Reading a nanobody interface on a sigma-70 region 2 domain

The most distinctive feature of this site is a tryptophan on the face of a target helix, with arginines close by. Any binder landing here must deal with a broad, flat aromatic ring and a good deal of positive charge at once. The target is an RNA polymerase sigma-70 region 2 domain-containing protein from a Bacteroidota bacterium. The binder is a nanobody, a single antibody domain that makes contact mainly through three loops, CDR1 to CDR3. Every structure and every effect on binding below is a computer model's expectation, not a measurement, and real binding may differ.

Target sequence: MMNQYNDWTDDDTRWVKRELAKRKRLVDELRSFGVDLEDIVQEVSIRVWRGLCRYDPTKASRETWMTRQLEFALRDIRRKIDRGKF
Starting binder sequence: QVQLQESGGGLVQPGGSLRLSCAASGSDFSNNDTGWYRQAPGKQREPVAISLEDDYTAYAEPVKGRFTISRDNAQNKVYLQMNSLKPEDTAVYYCWLNEGSKIRTSWGQGTQVTVSS

A model of the two together, with the target as the first chain:
Amino acid sequence: MMNQYNDWTDDDTRWVKRELAKRKRLVDELRSFGVDLEDIVQEVSIRVWRGLCRYDPTKASRETWMTRQLEFALRDIRRKIDRGKF
Amino acid sequence: QVQLQESGGGLVQPGGSLRLSCAASGSDFSNNDTGWYRQAPGKQREPVAISLEDDYTAYAEPVKGRFTISRDNAQNKVYLQMNSLKPEDTAVYYCWLNEGSKIRTSWGQGTQVTVSS
């Protein structure tokens, strides 16, 4: 796939789901606090898409950039749950 | 508390157009990111369009070139202009707003768009 950056494709949706599946233990933990899987996918996808809108190909590959955003999103969801704010 | 209300949905023939509106209270679209998702019958919600606080926009591939997201900061509204509508665009459309200091996105209740001959 050409790196056209910023538009969202079905491949991006599948990518998010695959990356969440690789992190099953963390995702299951979030779900145990009552966070629906669909909500996790949506929140992560929004964070990743916001990041792609600022994507700089001179700094990282598109996939590396997306991975960083996905990991930040998951960490932030967990922190908000710990603080009773999610 | 942020509240979002979509309007402008309805029944339209293939090839037609609709303009969806999203009104916000409890927060502003200015300085915040916003966008649209949709949920077709039997499917999960999927992205449609995004608008960042600096007016950068992007679209999901199936709607690019046919849909346009825009803002009216004075009225605190966001719009989705939908042209050349197809039956596969049939869905409940949701606007969302994300404040930079919050993780959880605020969502509207949705407006139904039905594209049918």

Numbering simply counts along each chain. The tryptophan is the target's W49, and R50, C53 and R54 follow it on the same helix. In the starting model, the binder's CDR2 lies over these residues and reaches the loop around the target's N6 and W8. CDR3 covers E43 and I46 and extends towards K80. The starting design is the first baseline. Each variant is compared with the baseline of its moment and replaces it only if predicted to bind better.

1. Q: Briefly: A58G plus I103P and binding? In the baseline, A58 in CDR2 lies against the target's N6 and W49, while I103 in CDR3 rests on D76 and K80.
A: Predicted to improve it, so both mutations go into the new baseline. G58 now only grazes N6, W49 and C53. P103 makes a backbone H-bond to R47 and touches K80, K85 and F86. One plausible reason is that glycine, the smallest residue, eases crowding beside W49, but the mutations arrive together and neither can claim the credit.

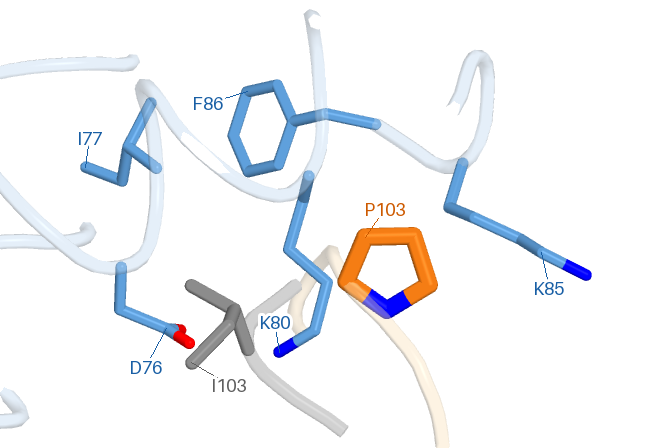
Close-up of I103P, with the old side chain in gray, the new one in orange and target residues D76, I77, K80, K85 and F86 in blue. Only one of the repeated predictions is pictured each time, with dashes for its possible hydrogen bonds; the discussion ignores those that don't recur across predictions.

2. Q: Does I50Y reduce the binder's affinity for the target? I50 sits in CDR2, its side chain against W49 and R50.
A: Yes, the predicted affinity falls sharply, and the baseline stays put. The model cannot settle on a placement for this variant, so there are no new contacts to interpret. Tyrosine is much larger than isoleucine, and the likeliest explanation is that the space facing W49 cannot take the extra bulk.

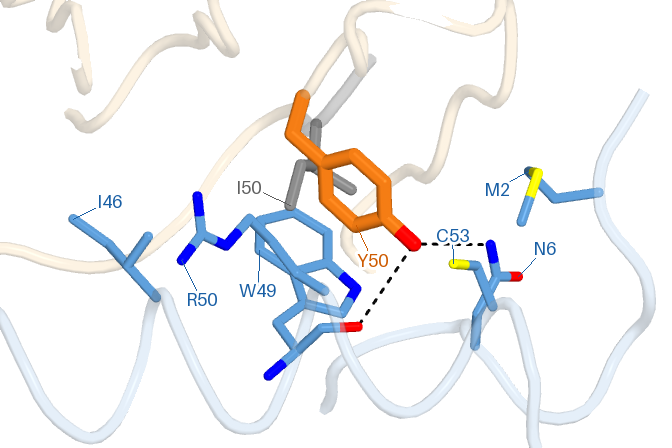
Close-up of I50Y, with target residues M2, N6, I46, W49, R50 and C53.

3. Q: Judge the Y56R variant: does binding to the target drop? Y56, in CDR2, touches the target's M1, C53 and R54.
A: No, it is predicted to climb, and R56 joins the baseline. The arginine side chain forms an H-bond to the backbone of C53 and still lies along R54. That puts two positive charges near each other, normally a cost. The new H-bond, within reach of a long polar side chain, probably more than pays for it.

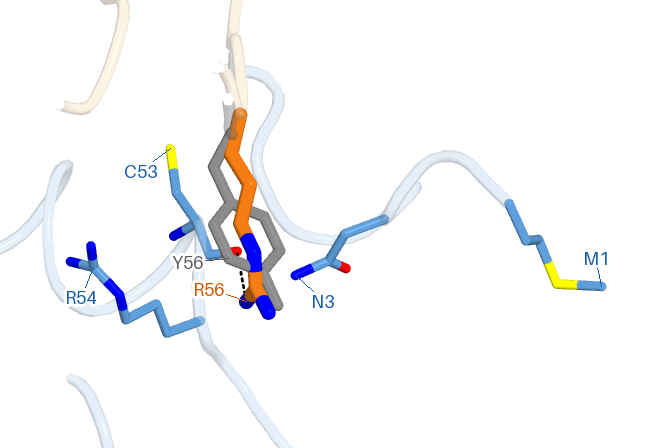
Close-up of Y56R, with target residues M1, N3, C53 and R54.

4. Q: Should G58I be avoided? G58, carried forward from the first variant, makes only slight contact with N6, W49 and C53.
A: Yes, predicted binding drops a long way, and G58 stays. Again the model finds no placement it trusts, so the contacts cannot be read. Isoleucine is bulky and branched where glycine has no side chain at all, so a clash with the surface around W49 is the natural suspicion.

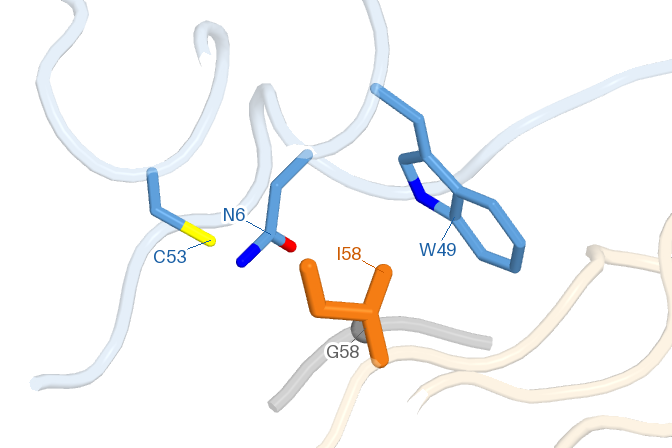
Close-up of G58I, with target residues N6, W49 and C53.

5. Q: Is it true, as my colleague thinks, that the R56F plus K102R variant binds the target more poorly than the baseline? I would value your opinion. R56 holds the backbone of C53 and lies along R54, while K102 in CDR3 has a marginal contact with K80.
A: Your colleague is right, as far as the prediction goes, and neither mutation is kept. F56 touches C53 but has no polar group with which to replace the lost H-bond, which may be the reason. R102 keeps the positive charge and makes a slight contact with R47 instead. Its share in the result cannot be separated out.

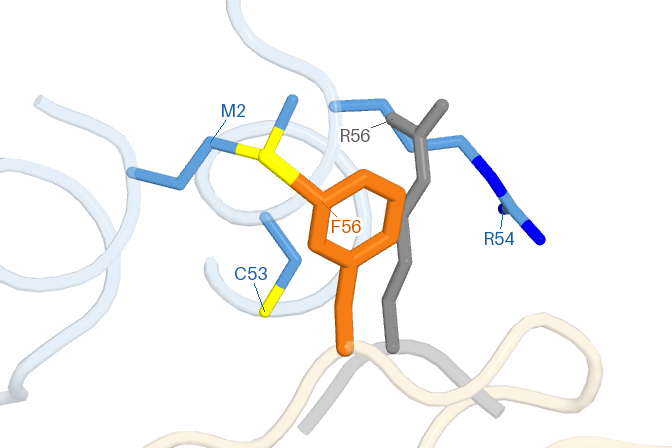
Close-up of R56F, with target residues M2, C53 and R54.

6. Q: Briefly: I50F plus T105S and binding? I50 lies against W49 and R50. T105, in CDR3, makes two H-bonds to E43, one through its backbone and one through its side chain, and also touches I46.
A: Predicted to impair it badly, so the baseline is unchanged. F50 keeps W49 and gains C53 but leaves R50. Nearby, L52 loses its contact with R54, and D54 its salt bridge to the same arginine. S105 keeps both H-bonds but not the contact with I46. The larger ring at position 50 probably disturbs CDR2, though T105S may add to the loss.

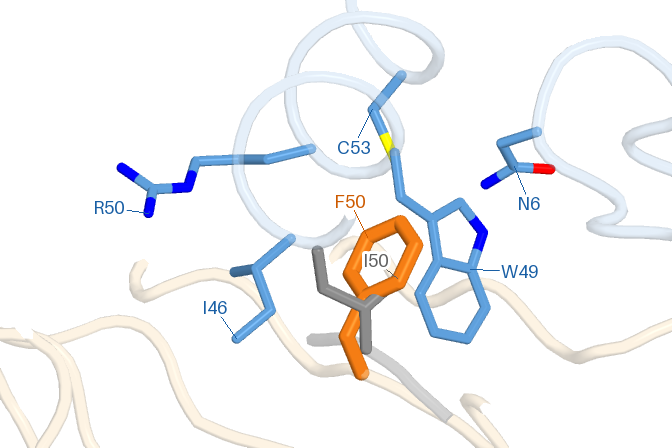
Close-up of I50F, with target residues N6, I46, W49, R50 and C53.

7. Q: Does D33N plus T57L reduce the binder's affinity for the target? D33, in CDR1, forms a salt bridge with R50. T57, in CDR2, makes a backbone H-bond to N6.
A: No, affinity is predicted to hold about steady, and the baseline is kept. N33 has no charge and only skims R50. L57 keeps the H-bond to N6, as expected of a bond made by the backbone. The lost salt bridge seems to cost little, perhaps because charged groups must give up water to pair.

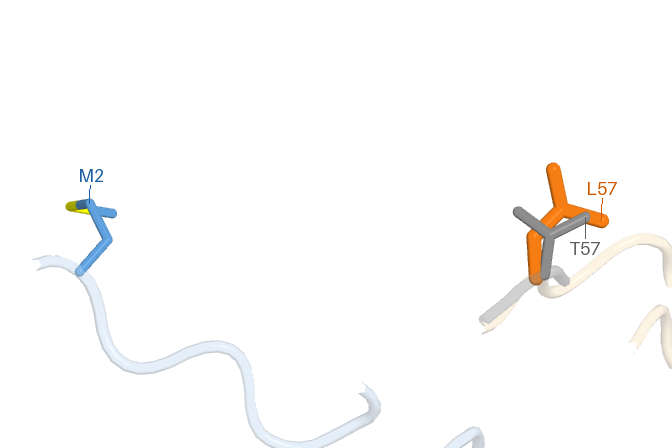
Close-up of T57L, with target residue M2.

8. Q: Judge the R56Y plus T105S variant: does binding to the target drop? R56 bonds to the backbone of C53 and runs along R54, and T105 bonds to E43 and touches I46.
A: Yes, it is predicted to drop, and the baseline survives. Y56, the starting residue returned, touches C53 without the H-bond. S105 keeps its bonds to E43 and loses I46. Elsewhere, E53 loses a salt bridge with R54 and N98 an H-bond to R50. Losing the bond to C53's backbone is a reasonable suspect, but T105S comes along with it.

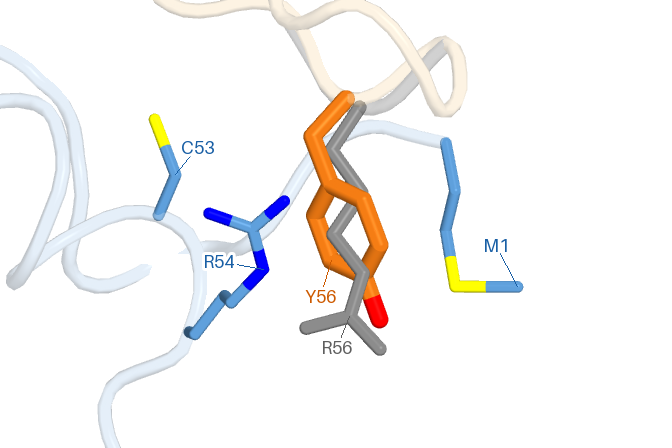
Close-up of R56Y, with target residues M1, C53 and R54.

9. Q: Should D54S plus R104Y be avoided? D54, in CDR2, forms a salt bridge with R54. R104, in CDR3, pairs with D39 and lies against F86.
A: Not necessarily; the prediction is neutral, and the baseline stays as it was. S54 has no steady contact with the target, and Y104 rests on K80. E53 also lets go of R54, but D33 now forms a salt bridge with it. That substitute negative charge may be what balances the account, though one mutation could also be masking the other.

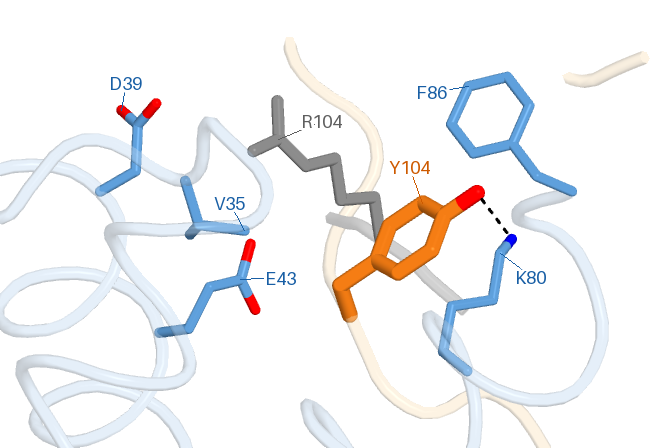
Close-up of R104Y, with target residues V35, D39, E43, K80 and F86.

10. Q: Is it true, as my colleague thinks, that the G100T plus P103K variant binds the target more poorly than the baseline? I would value your opinion. G100, in CDR3, has no steady contact, while P103 makes a backbone H-bond to R47 and touches K80 and K85.
A: No, predicted binding is comparable, and neither mutation is adopted. T100 just reaches R50. K103 makes a backbone H-bond to K80 but brings its positive charge near R75 and R79, and T105 loses its backbone H-bond to E43. On charge alone one would expect a penalty; the contacts do not explain why none appears.

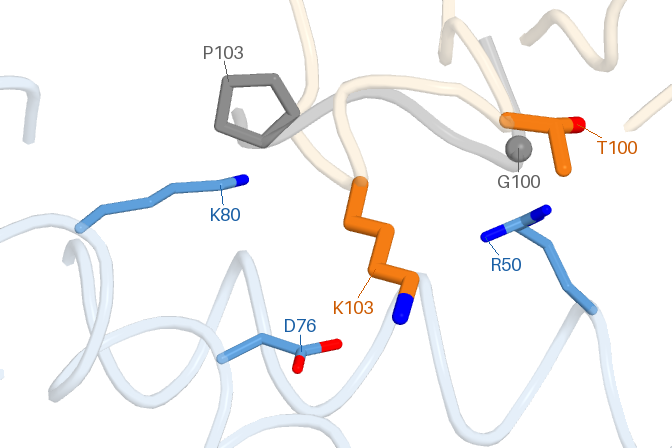
Close-up of P103K and G100T, with the old binder laid onto the new pose and target residues R50, D76 and K80.

11. Q: Briefly: Y59G plus N98L and binding? Y59, at the end of CDR2, pairs with W8 backbone to backbone. N98, in CDR3, makes an H-bond to R50.
A: No real effect is predicted, so the baseline carries on. G59 still pairs with W8, which makes sense because that bond never depended on the side chain. L98 gives up the H-bond to R50 and lies against R47 instead.

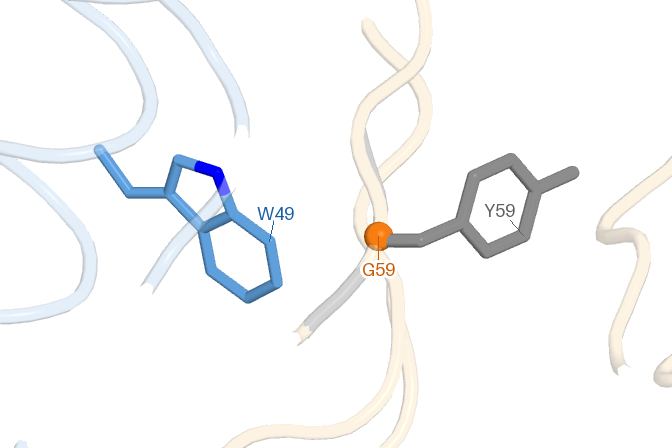
Close-up of Y59G, with target residue W49.

12. Q: Does I50F plus E53L reduce the binder's affinity for the target? I50 covers W49 and R50, and E53, also in CDR2, forms a salt bridge with R54.
A: Yes, affinity is predicted to fall sharply, and both mutations are dropped. F50 again touches W49 and C53 but not R50, and L53 touches nothing steadily. D54 loses its salt bridge with R54, and L52 its contact there. Bulk at position 50 is again the likely culprit, with the lost charge of E53 a possible accomplice.

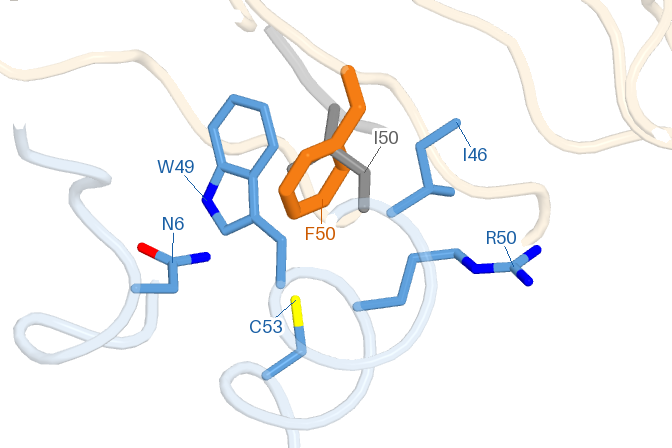
Close-up of I50F, with target residues N6, I46, W49, R50 and C53.

13. Q: Judge the N98L plus R104F variant: does binding to the target drop? N98 makes an H-bond to R50, while R104 pairs with D39 and lies against F86.
A: No, it is predicted to climb, and both mutations enter the baseline. L98 lies against R47. F104 settles among V35, E43, I77 and I81, and P103 now touches I77 and I81 too. An apolar aromatic ring suits such a greasy patch. N98L brought no gain alongside Y59G, which points towards R104F without proving it.

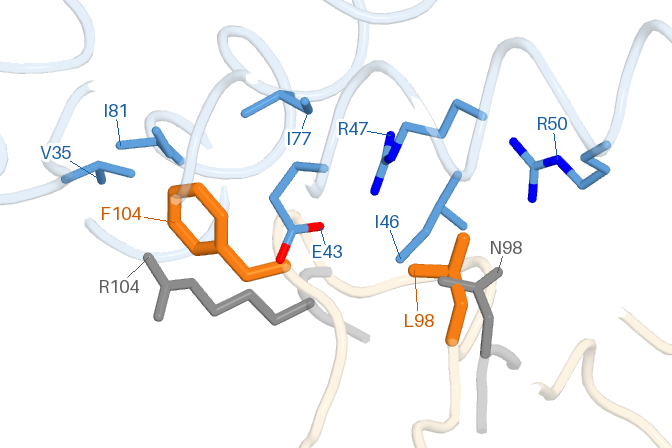
Close-up of R104F and N98L, with target residues V35, E43, I46, R47, R50, I77 and I81.

14. Q: Should D54N plus G100D be avoided? D54 forms a salt bridge with R54, and G100 now makes a backbone H-bond to K80.
A: Not necessarily; predicted binding is about the same, and the baseline is retained. N54 has only a faint contact with R54. D100 keeps the backbone bond and adds a salt bridge with K80, so a charge pair gained there may offset the one lost at R54.

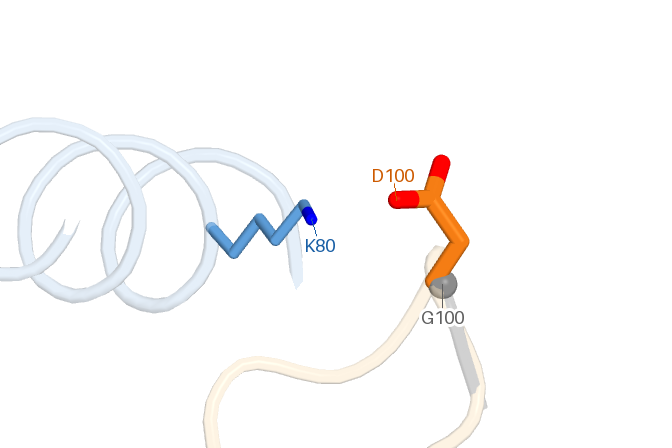
Close-up of G100D, with target residue K80.

15. Q: Is it true, as my colleague thinks, that the G58H plus Y59R variant binds the target more poorly than the baseline? I would value your opinion. G58 skims N6, W49 and C53, and Y59 pairs with the backbone of W8.
A: Yes, the prediction sides with your colleague, and the baseline stands. H58 gains an H-bond to N6 and fuller contact with W49 and C53, yet R59 loses the pairing with W8. L52 and R56 both come away from R54. The added bulk at position 58 may be pushing CDR2 out of place, though Y59R could share the blame.

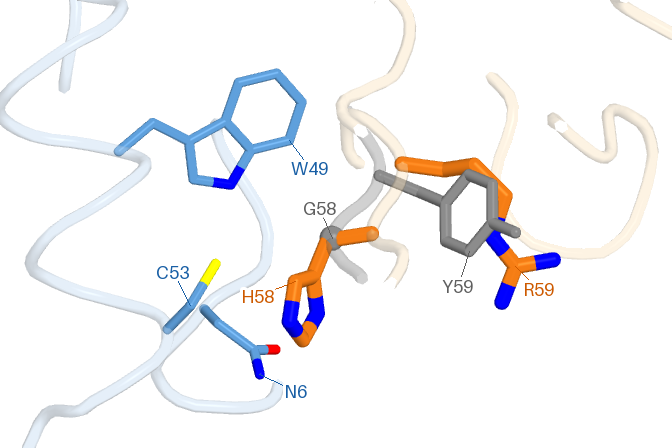
Close-up of G58H and Y59R, with target residues N6, W49 and C53.

16. Q: Briefly: D33G plus T105P and binding? D33 forms a salt bridge with R50, and T105 bonds to E43 through backbone and side chain while touching I46.
A: Predicted to impair it, so neither is kept. G33 reaches nothing steadily, and P105 has only weak contact with E43 and I46. Proline has no polar side chain to offer E43, which may explain much of the loss. The missing charge at position 33 could also contribute.

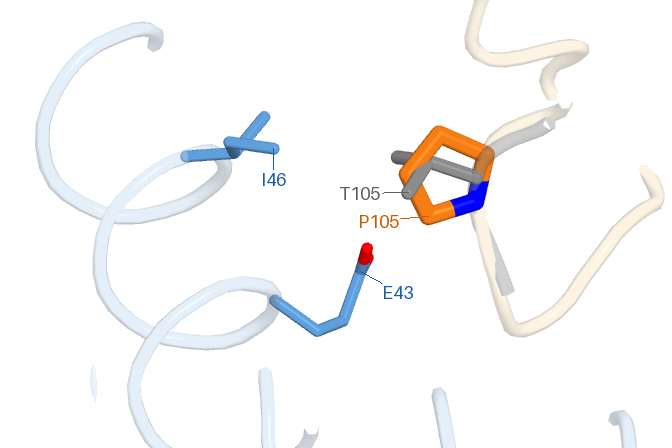
Close-up of T105P, with target residues E43 and I46.

17. Q: Does I50W plus L98Y reduce the binder's affinity for the target? I50 lies against W49 and R50, and L98 against R47.
A: Yes, a large fall is predicted, and the baseline is unchanged. W50 touches N6, W49, R50 and C53, and Y98 reaches both R47 and R50, so these side chains gain contacts. Meanwhile D54 loses its salt bridge with R54, and T57 its backbone H-bond to N6. The oversized ring at position 50 probably displaces the rest of CDR2, though L98Y is not cleared.

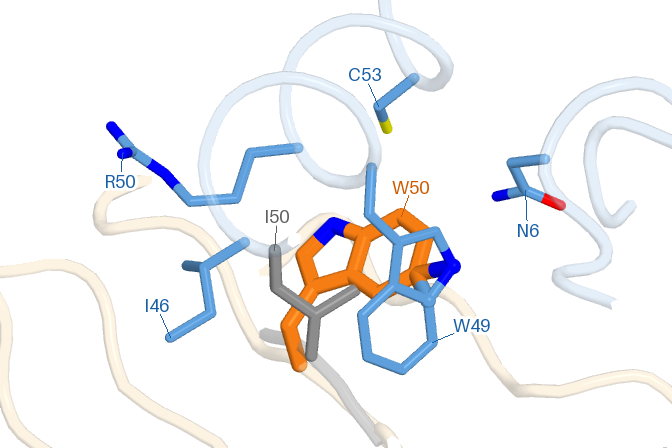
Close-up of I50W, with target residues N6, I46, W49, R50 and C53.

The best design overall is therefore the baseline set by the N98L plus R104F variant. It carries Y56R, A58G, N98L, I103P and R104F, and its predicted binding is far better than the starting design's.

Final binder sequence: QVQLQESGGGLVQPGGSLRLSCAASGSDFSNNDTGWYRQAPGKQREPVAISLEDDRTGYAEPVKGRFTISRDNAQNKVYLQMNSLKPEDTAVYYCWLLEGSKPFTSWGQGTQVTVSS

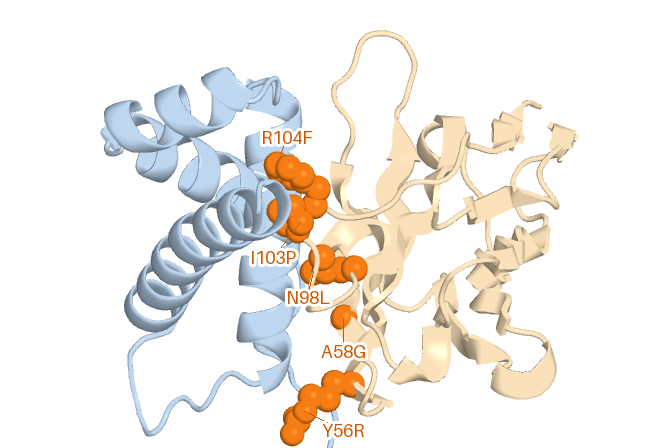
The whole final complex, with the target in pale blue, the binder in pale orange and the side chains that differ from the start as orange spheres.

What this target wants from a binder, according to the predictions, is a close fit around W49 and a greasy contact further along. Position 50 favors isoleucine: tyrosine alone, and phenylalanine or tryptophan in company, all come with large predicted losses, even where contacts increase. Position 58 favors glycine. Isoleucine there is strongly disfavored, and histidine looks poor, though it was tried only with Y59R.

Position 56 favors a long polar side chain that can bond to the backbone of C53; phenylalanine and tyrosine both fare worse, each beside a second mutation. Position 104 favors an apolar aromatic ring for V35, I77 and I81, whereas tyrosine, tried with D54S, rests on K80 and brings no gain. Threonine at 105, bonded to E43 and touching I46, looks worth keeping, although serine and proline were never tested there alone.

Other positions look more tolerant. The negative charges at 33 and 54 can each be removed in some pairings without a predicted loss, and position 100 accepts threonine or aspartate. Position 59 tolerates glycine, which keeps the backbone pairing with W8. Leucine at 98 and proline at 103 belong to the best design, but their separate worth is unknown.

Above all, the predictions warn against judging a mutation by the contacts it adds: a larger side chain beside W49 can touch more of the target and still cost the neighboring residues their hold.